The target is the bacterial protein HldE.

Target sequence: MIEQRKKIIVYTVGVWDMFHIGHLKLLKAAKALGDLLIVGVNTDALVKEYKGHYPLLCWEDRAAVVEACRFVDMVIPAVSLEKDKLLEEIDADILVHGNDKKILGHDYMIRNNRRVVYLPYTEGRSSSTLRKTLKRYYEEQIRMESGRA

Starting binder: MLGMLFVRVRINGEIEYLRSKLKGNLDEDLARRYVKILVKFAARSFPEYSDAEVESFEFVEEDGELYLDANAIAIKKEQ

Co-folded model of the target and the binder:
């Protein structure tokens, strides 16, 4: 008798602004947990609402880059930080979050005997870190040019 | 009212894995769950629709690439 293996849908969500290796490692690790990886991409309006400013890149561009990632099977818009209805609609088996703060939807998953996985955040590989590195690089170039005068 | 919706998605994963997983009895459930989500969110990209139900789907191989073609009945938002 061939034993049937349960198929696993993994969901993760984020802004995915200025896509970088830290994002890629997270998506790879999330895909490794299951058979399908569905990725929510926060809408511009949602990000503005909870962060107080728009992402650097528009939703369409952020979604297109995530969708092109080979680990990603489907991209959907995330219009709310609340996840219970969405997690039910996609029938998610595993909710993955990329940092240590409790994510909305955690209690729904636990209540329904599903998993929540918090993956380590990769220091130095965030969009904020990339912006700081680029700023430092150009400030150094300007300083060296001024010092030659 | 209802609308007709066609969706084609290029499948990103390994073709051999997806072909073997999606053609057998063990794979049919995964394919149906995927297509159900796919058509629902595709319908929501149109302002007049809130949902969709899968009518049919098939995997189509063209030029070495694997596609999922789905037909769905889109459901209008209640006013």
């Amino acid at each position: 008798m061939i034993e049937q293996r349960k198929k696993i849908i993994v969901y993760t969500v984020g802004v995915w602004d200025m896509f970088h290796i830290g994002h890629l490692k997270l998506l790879k690790a999330a895909k490794a947990l299951g058979d399908l990886l569905i990725v929510g991409v926060n809408t511009d309006a949602l990000v503005k609402e909870y962060k107080g400013h728009y992402p650097l890149l528009c939703w369409e561009d952020r979604a297109a880059v995530v969708e092109a990632c080979r680990f990603v099977d489907m991209v959907i818009p995330a219009v709310s930080l609340e996840k219970d209805k969405l997690l039910e609609e996609i029938d998610a088996d595993i909710l993955v979050h990329g940092n240590d703060k409790k994510i909305l939807g955690h209690d729904y998953m636990i209540r329904n005997n599903r998993r929540v996985v918090y993956l380590p955040y990769t220091e130095g590989r965030s969009s904020s870190t990339l912006r700081k590195t680029l700023k430092r690089y150009y400030e150094e170039q300007i300083r060296m040019e001024s010092g030659r005068a | 009212m209802l609308g007709m919706l066609f969706v084609r998605v290029r499948i990103n994963g390994e073709i051999e894995y997806l072909r073997s997983k999606l053609k057998g009895n063990l794979d049919e459930d995964l394919a149906r769950r995927y297509v159900k989500i796919l058509v629902k969110f595709a319908a929501r990209s149109f302002p007049e629709y809130s949902d969709a139900e899968v009518e049919s789907f098939e995997f189509v191989e063209e030029d070495g690439e694997l596609y999922l073609d789905a037909n769905a009945i889109a459901i209008k938002k209640e006013q």

Every structure and every effect on binding described here is a computed prediction rather than a measurement.

Round 1. True or false: K21L/R33S strengthens binding to the target.

Result: False; predicted binding gets weaker. The binder's Arg33, on helix 1, forms salt bridges with target Asp91 and Asp93, hydrogen-bonds to the backbone of Lys7 and Asp91, and rests against Ile9. Serine is too short and has no charge to copy that, and the variant cannot be placed confidently. Binder Lys21 has no lasting contact, but its replacement may share the blame.

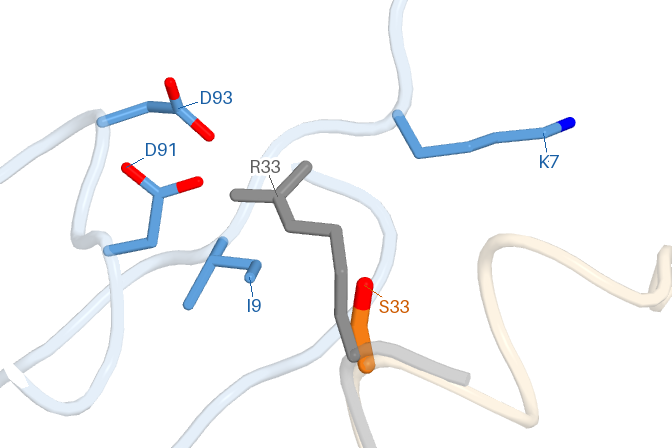
R33S beside target Lys7, Ile9, Asp91 and Asp93, with the old side chain gray, the new one orange and target residues blue. In every panel, a dashed line is a polar contact in that particular model; the text counts only contacts that most of the models share.

Round 2. How would binding shift if the binder took on D27S/L30F?

Result: It is predicted to weaken. Binder Asp27 pairs with the positive charge of target Lys7, while binder Leu30 nestles against target Lys7, Asp35 and Leu36. The mutations remove a charge from a loop and add a ring to the helix, and either could explain why no reliable pose emerges.

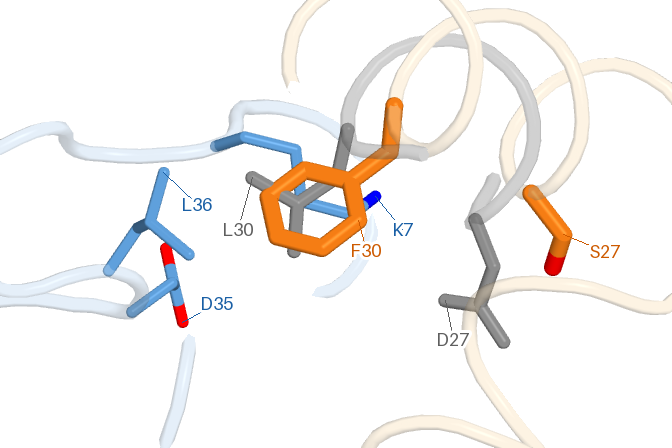
L30F and D27S with target Lys7, Asp35 and Leu36.

Round 3. Is complex formation favoured or disfavoured by K21L/D27P/F41Y?

Result: Disfavoured, in the prediction, with no dependable pose. Proline gives up the salt bridge to target Lys7 and restricts the binder's loop. Tyrosine adds a polar hydroxyl where binder Phe41 meets the target's greasy Ile76 and Leu86. Neither effect can be separated from that of K21L.

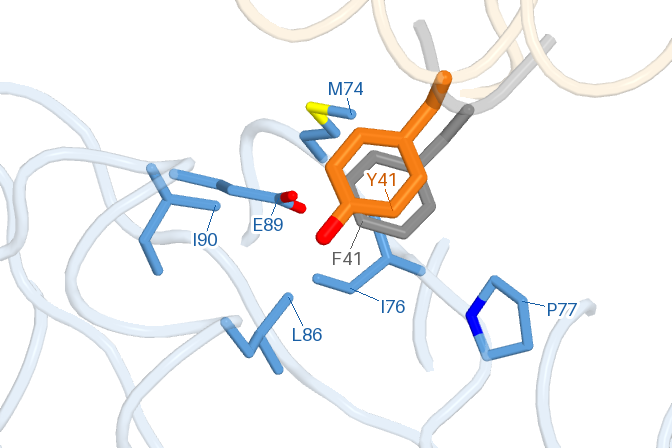
F41Y among target Met74, Ile76, Pro77, Leu86, Glu89 and Ile90.

Round 4. Is the Y34F variant better, worse or the same as the running best for binding the target?

Result: Worse, as modelled. On the binder's helix, Tyr34 lies against target Leu36, Asp73 and Met74 and hydrogen-bonds to the Asp73 backbone. Phenylalanine lacks only the hydroxyl, yet the pose becomes uncertain, which suggests that this hydrogen bond helps position the starting binder.

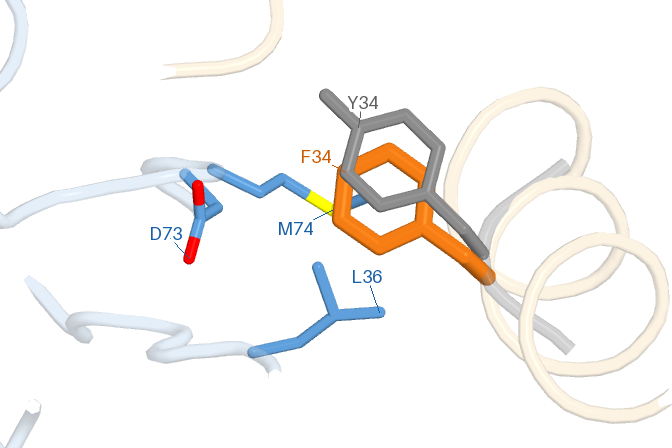
Y34F with target Leu36, Asp73 and Met74.

Round 5. True or false: Y34W/K40R/F41A strengthens binding.

Result: False; computed binding is weaker, and the placement is unreliable. Tryptophan puts a larger ring in place of binder Tyr34, and alanine removes the ring that covers target Ile76 and Leu86. Binder Lys40 only grazes target Glu89, so the aromatic positions are the likelier culprits, though nothing here isolates them.

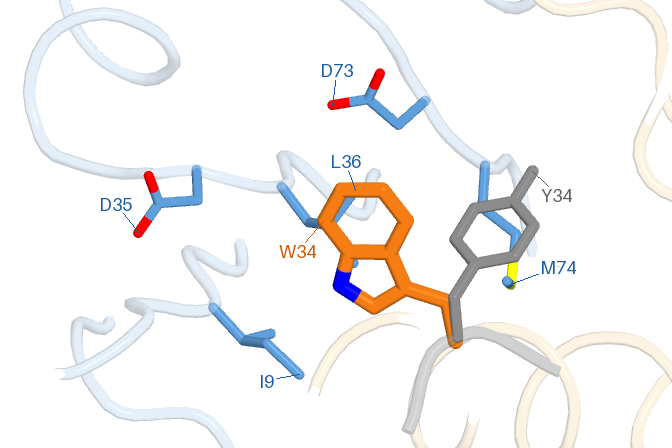
Y34W laid onto the earlier design's pose, with target Ile9, Asp35, Leu36, Asp73 and Met74.

Round 6. How would binding shift with L30F/I37F/F41Y?

Result: It is expected to weaken sharply. Binder Ile37 sits in a hydrophobic patch formed by target Ile38, Met74 and Ile90. All three mutations enlarge side chains on the same face of the helix, so crowding may be why no convincing pose is found.

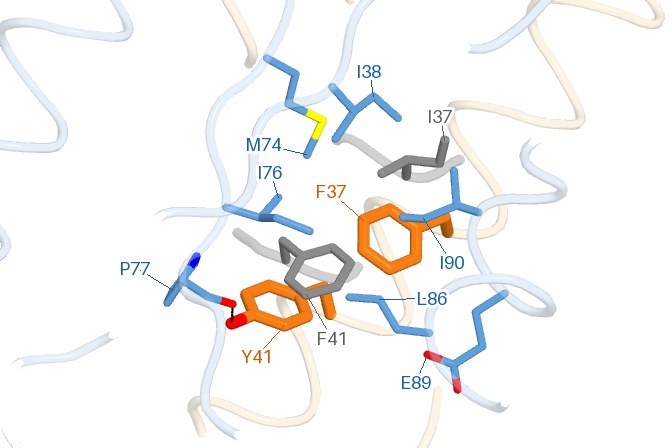
I37F and F41Y with target Ile38, Met74, Ile76, Leu86 and Ile90.

Round 7. Does L30Y favour or disfavour complex formation?

Result: It disfavours the predicted complex. This time binder Leu30 changes alone, and its fit against target Lys7, Asp35 and Leu36 gives way to an uncertain pose. Together with the phenylalanine variants, this suggests that the site accommodates a rigid ring poorly.

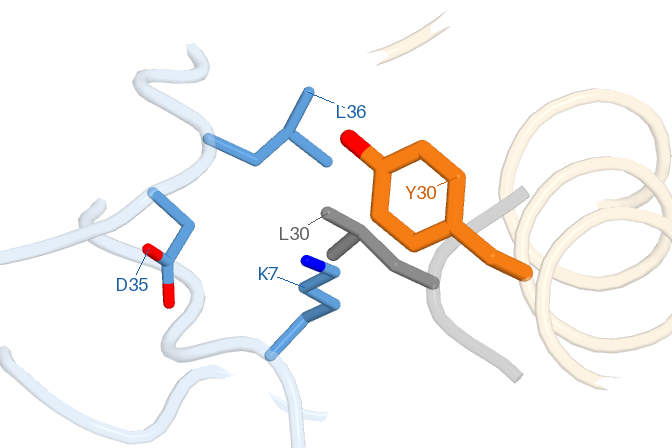
L30Y beside target Lys7, Asp35 and Leu36.

Round 8. Is L30E better, worse or the same as the running best?

Result: About the same in predicted binding. The binder adopts a different pose, in which its Glu30 leans on target Lys7 and forms a salt bridge with it. The charge pair may offset the lost packing against target Asp35 and Leu36. The starting design remains the running best.

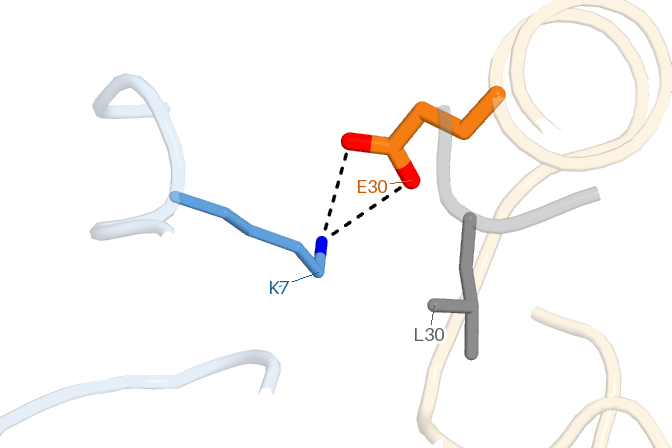
L30E and target Lys7, with the old binder laid onto the new pose.

Round 9. True or false: G24F strengthens binding.

Result: True; predicted binding improves greatly, and G24F is carried forward. Neither glycine nor phenylalanine at this binder loop position touches the target consistently, so direct contacts do not explain the gain. The pose shifts, and binder Arg19 picks up a salt bridge with target Glu67. Replacing a flexible glycine may steady the loop.

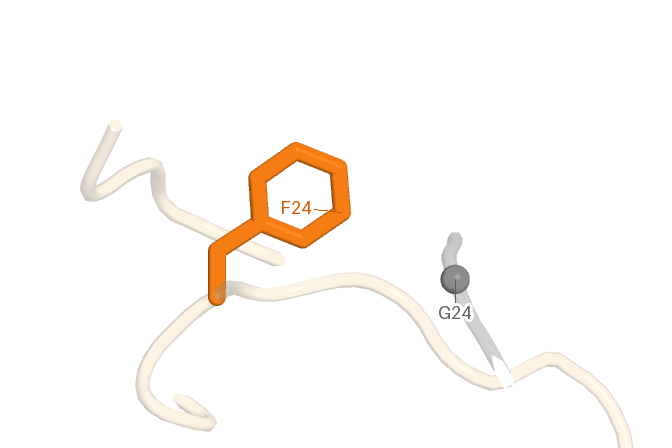
G24F with the old binder laid onto the new pose, and no target residue near enough to draw.

Round 10. How would binding shift if the binder took on L2I?

Result: It would likely weaken, according to the prediction. Neither side chain holds a contact from this loop position. The pose moves, however, and binder Arg19 loses its salt bridge to target Glu67, which may account for the decline.

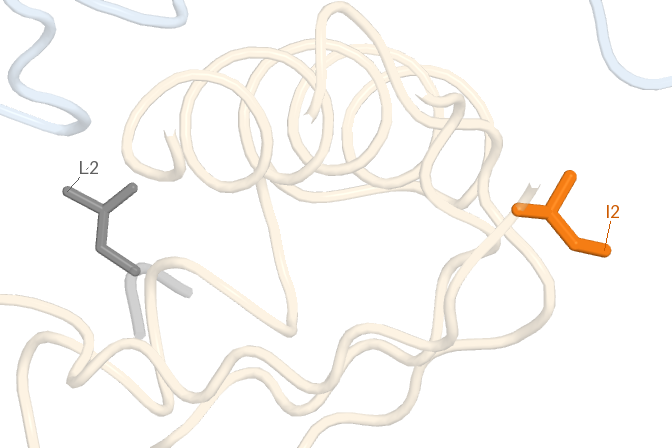
L2I with the old binder laid onto the new pose, and no target residue within drawing range.

Round 11. Is complex formation favoured or disfavoured by L2I/L5E/E16M?

Result: Favoured, as modelled, and all three mutations join the running best. None of the old residues has a steady contact. In the shifted pose, binder Ile2 meets target Val75 and binder Glu5 makes a backbone hydrogen bond to target Glu67, while binder Met16, on strand 2, stays unengaged.

Binder Phe6 also gains packing and a backbone hydrogen bond with target Glu67, and binder Lys23 bonds to that residue's backbone. These gains seem to outweigh losing the binder's Arg19 salt bridge and its Asp27 packing against target Lys7. Since L2I alone is harmful, the benefit appears to need at least one of its companions.

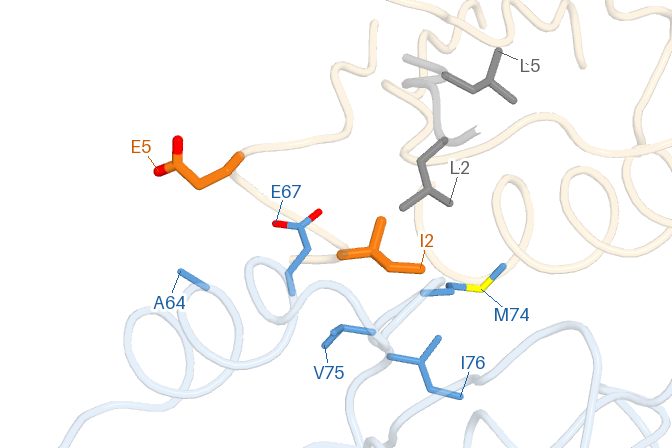
L2I and L5E near target Ala64, Glu67, Met74, Val75 and Ile76, with the old binder laid onto the new pose.

Round 12. Is F24L/F41H/R44M better, worse or the same as the running best?

Result: Worse for computed binding. Binder Phe24 by now touches target Asp73, and leucine keeps that contact. On the helix, the more polar His41 keeps target Ile76 but lets go of Leu86, and binder Met44 drops the salt bridge to target Glu89. Binder Lys40 takes over that charge pair and Met4 gains packing, but binder Ile2, Leu30 and Ile37 all lose some.

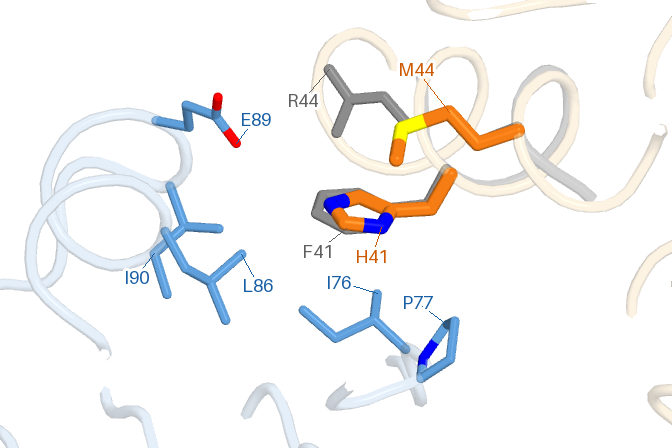
F41H and R44M with target Ile76, Pro77, Leu86, Glu89 and Ile90.

Round 13. True or false: R44H strengthens binding.

Result: False; modelled binding gets weaker. Histidine is shorter than arginine and mostly uncharged, and the salt bridge to target Glu89 dwindles to a glancing touch. Binder Phe41 gains target Ile90, while binder Ile2 loses target Val75. As with methionine, the missing positive charge is a plausible cause.

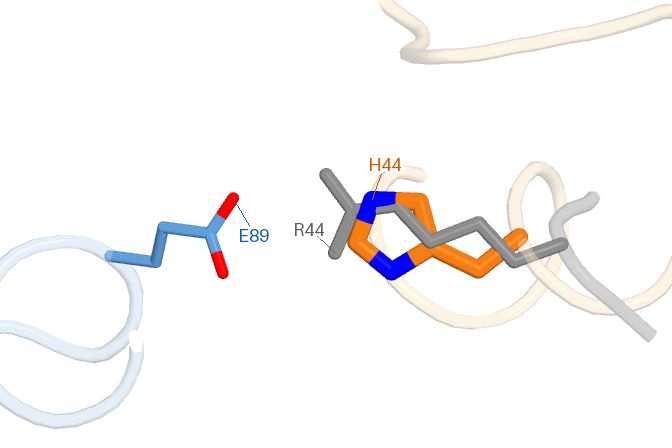
R44H beside target Glu89.

Round 14. How would binding shift with I37E?

Result: It is predicted to weaken drastically, leaving no trustworthy pose. Glutamate brings a charge to the spot where binder Ile37 meets target Ile38, Met74 and Ile90. Burying a carboxylate without a partner is costly, and that is probably the trouble here.

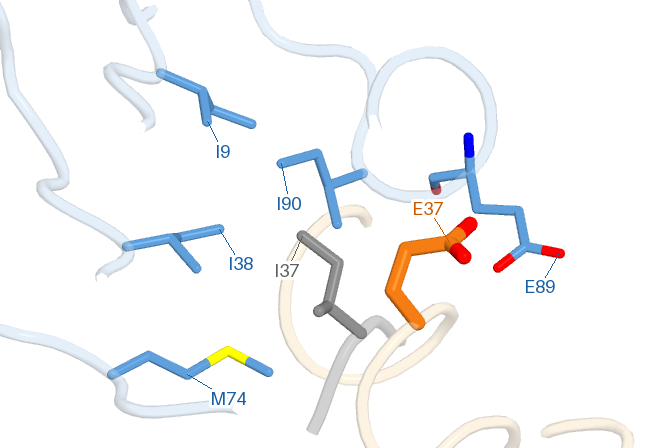
I37E among target Ile9, Ile38, Met74, Glu89 and Ile90.

Round 15. Is complex formation favoured or disfavoured by M4Y/R33A?

Result: Neither; predicted binding is essentially unchanged, and the running best stays. Binder Ala33 merely brushes target Leu36, giving up arginine's salt bridges, hydrogen bonds and packing. Binder Tyr4 skims target Glu60, Ala64 and Glu67, where methionine skims only Glu67. The contacts do not explain the tie: either Arg33 matters less in this design than it appears to, or M4Y compensates.

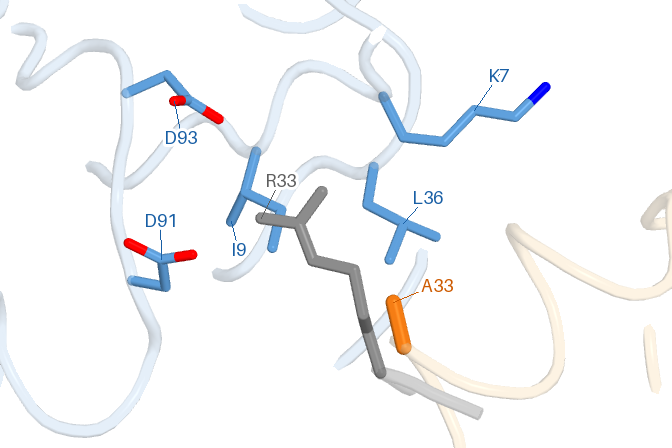
R33A with target Lys7, Ile9, Leu36, Asp91 and Asp93.

Round 16. Is V7I/K23I/R44N better, worse or the same as the running best?

Result: Far worse, in the prediction, with no secure placement. From its loop, binder Lys23 hydrogen-bonds to the backbone of target Glu67, Cys69 and Val72 and lies along Arg70. An isoleucine side chain cannot make those bonds, and R44N also removes the charge facing target Glu89. Both losses probably matter more than the change at binder Val7, which hardly reaches target Glu67.

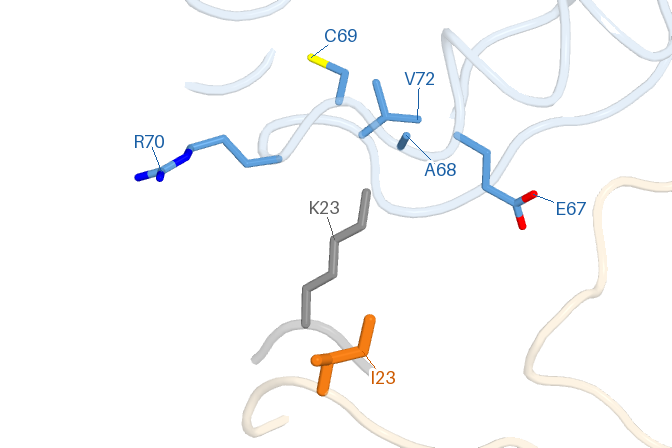
K23I with target Glu67, Ala68, Cys69, Arg70 and Val72.

Round 17. True or false: Y34L strengthens binding.

Result: False; expected binding is much weaker. Binder Tyr34 spans target Leu36 and Met74, whereas leucine reaches only Leu36. Binder Phe24, Leu30 and Phe41 find extra packing, but binder Ile2 parts from target Val75 and binder Phe6 from target Glu67. Tyrosine's particular shape and hydroxyl seem to help seat the whole binder.

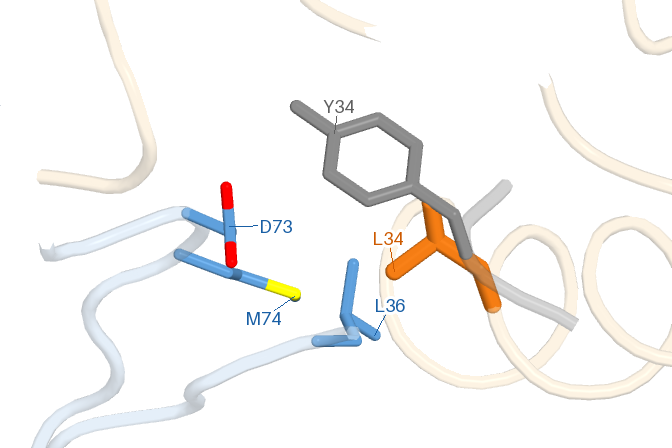
Y34L beside target Leu36, Asp73 and Met74.

Round 18. How would binding shift if the binder took on L18A/I37V?

Result: It is predicted to strengthen, and both mutations are kept. Binder Val37 still contacts target Ile38, Met74 and Ile90, while position 18, on strand 2, has no steady contact before or after. Binder Asp27 and Leu30 gain packing against target Lys7 and Ile9 respectively, as binder Ile2 and Leu38 leave target Val75 and Met74. Smaller side chains may let the helix settle differently, but neither mutation can take sole credit.

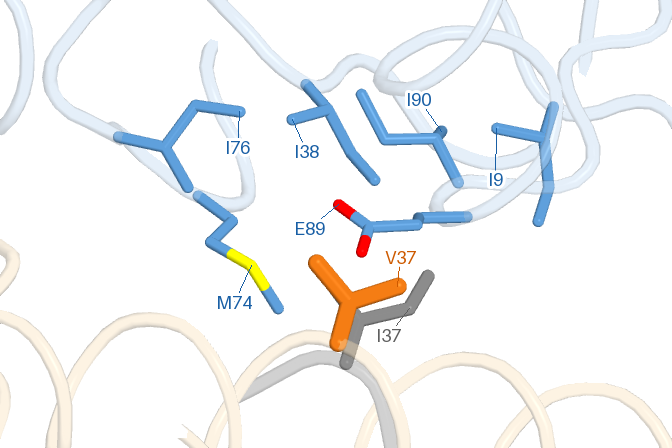
I37V among target Ile9, Ile38, Met74, Ile76, Glu89 and Ile90.

Round 19. Does D27S/R33F/F41H favour or disfavour complex formation?

Result: It strongly disfavours the modelled complex, and no clear pose survives. Serine shortens the side chain touching target Lys7, phenylalanine offers an oily ring to target Asp91 and Asp93, and histidine brings polarity to target Ile76 and Leu86. Any of these mismatches could contribute.

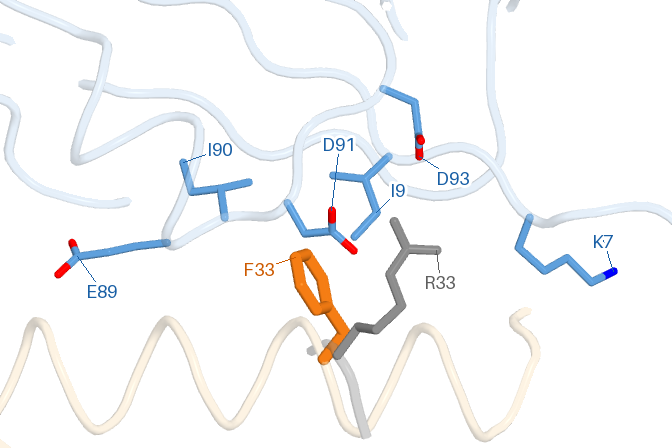
R33F laid onto the earlier design's pose, with target Lys7, Ile9, Glu89, Ile90, Asp91 and Asp93.

The best design overall comes from round 18. It carries L2I/L5E/E16M/L18A/G24F/I37V, has a confidently modelled interface and is predicted to bind far better than the start.

Final binder: MIGMEFVRVRINGEIMYARSKLKFNLDEDLARRYVKVLVKFAARSFPEYSDAEVESFEFVEEDGELYLDANAIAIKKEQ

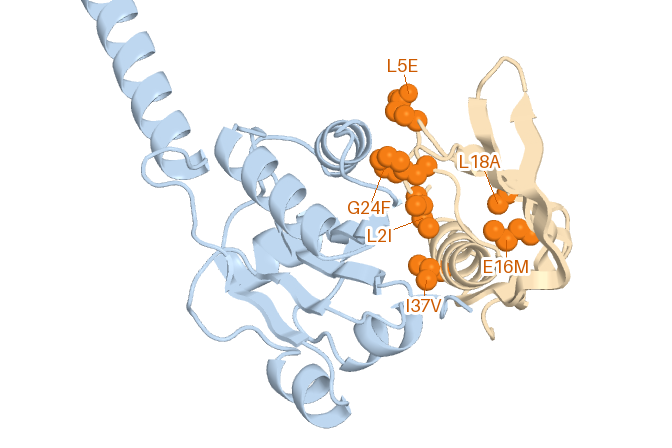
The whole final complex, with the target pale blue, the binder pale orange and side chains that differ from the start as orange spheres.

Against HldE, the predictions favour a helix with a closely fitted hydrophobic face. Binder Leu30 covers target Lys7, Ile9 and Leu36, although glutamate ties with it early on in another pose. Binder Tyr34 spans target Leu36 and Met74 and bonds to the Asp73 backbone, and every variant replacing it fares worse. Position 37 suits a small branched hydrophobe against target Ile38, Met74 and Ile90. Binder Phe41 covers target Ile76 and Leu86 and looks worth keeping, though it is never changed alone.

Around that face, the predictions favour polar anchors: binder Arg44 paired with target Glu89, binder Lys23 reaching the backbone of target Glu67, Cys69 and Val72, and backbone hydrogen bonds from binder Glu5 and Phe6 to target Glu67. Binder Arg33 complements target Asp91 and Asp93 but may be dispensable. Loop position 24 does far better with phenylalanine than glycine, even without a steady contact.

The changes to avoid, by these predictions, are rings at binder position 30, a negative charge or probably extra bulk at 37, the loss of tyrosine at 34, and the loss of positive charge at 44 or, less certainly, at 23.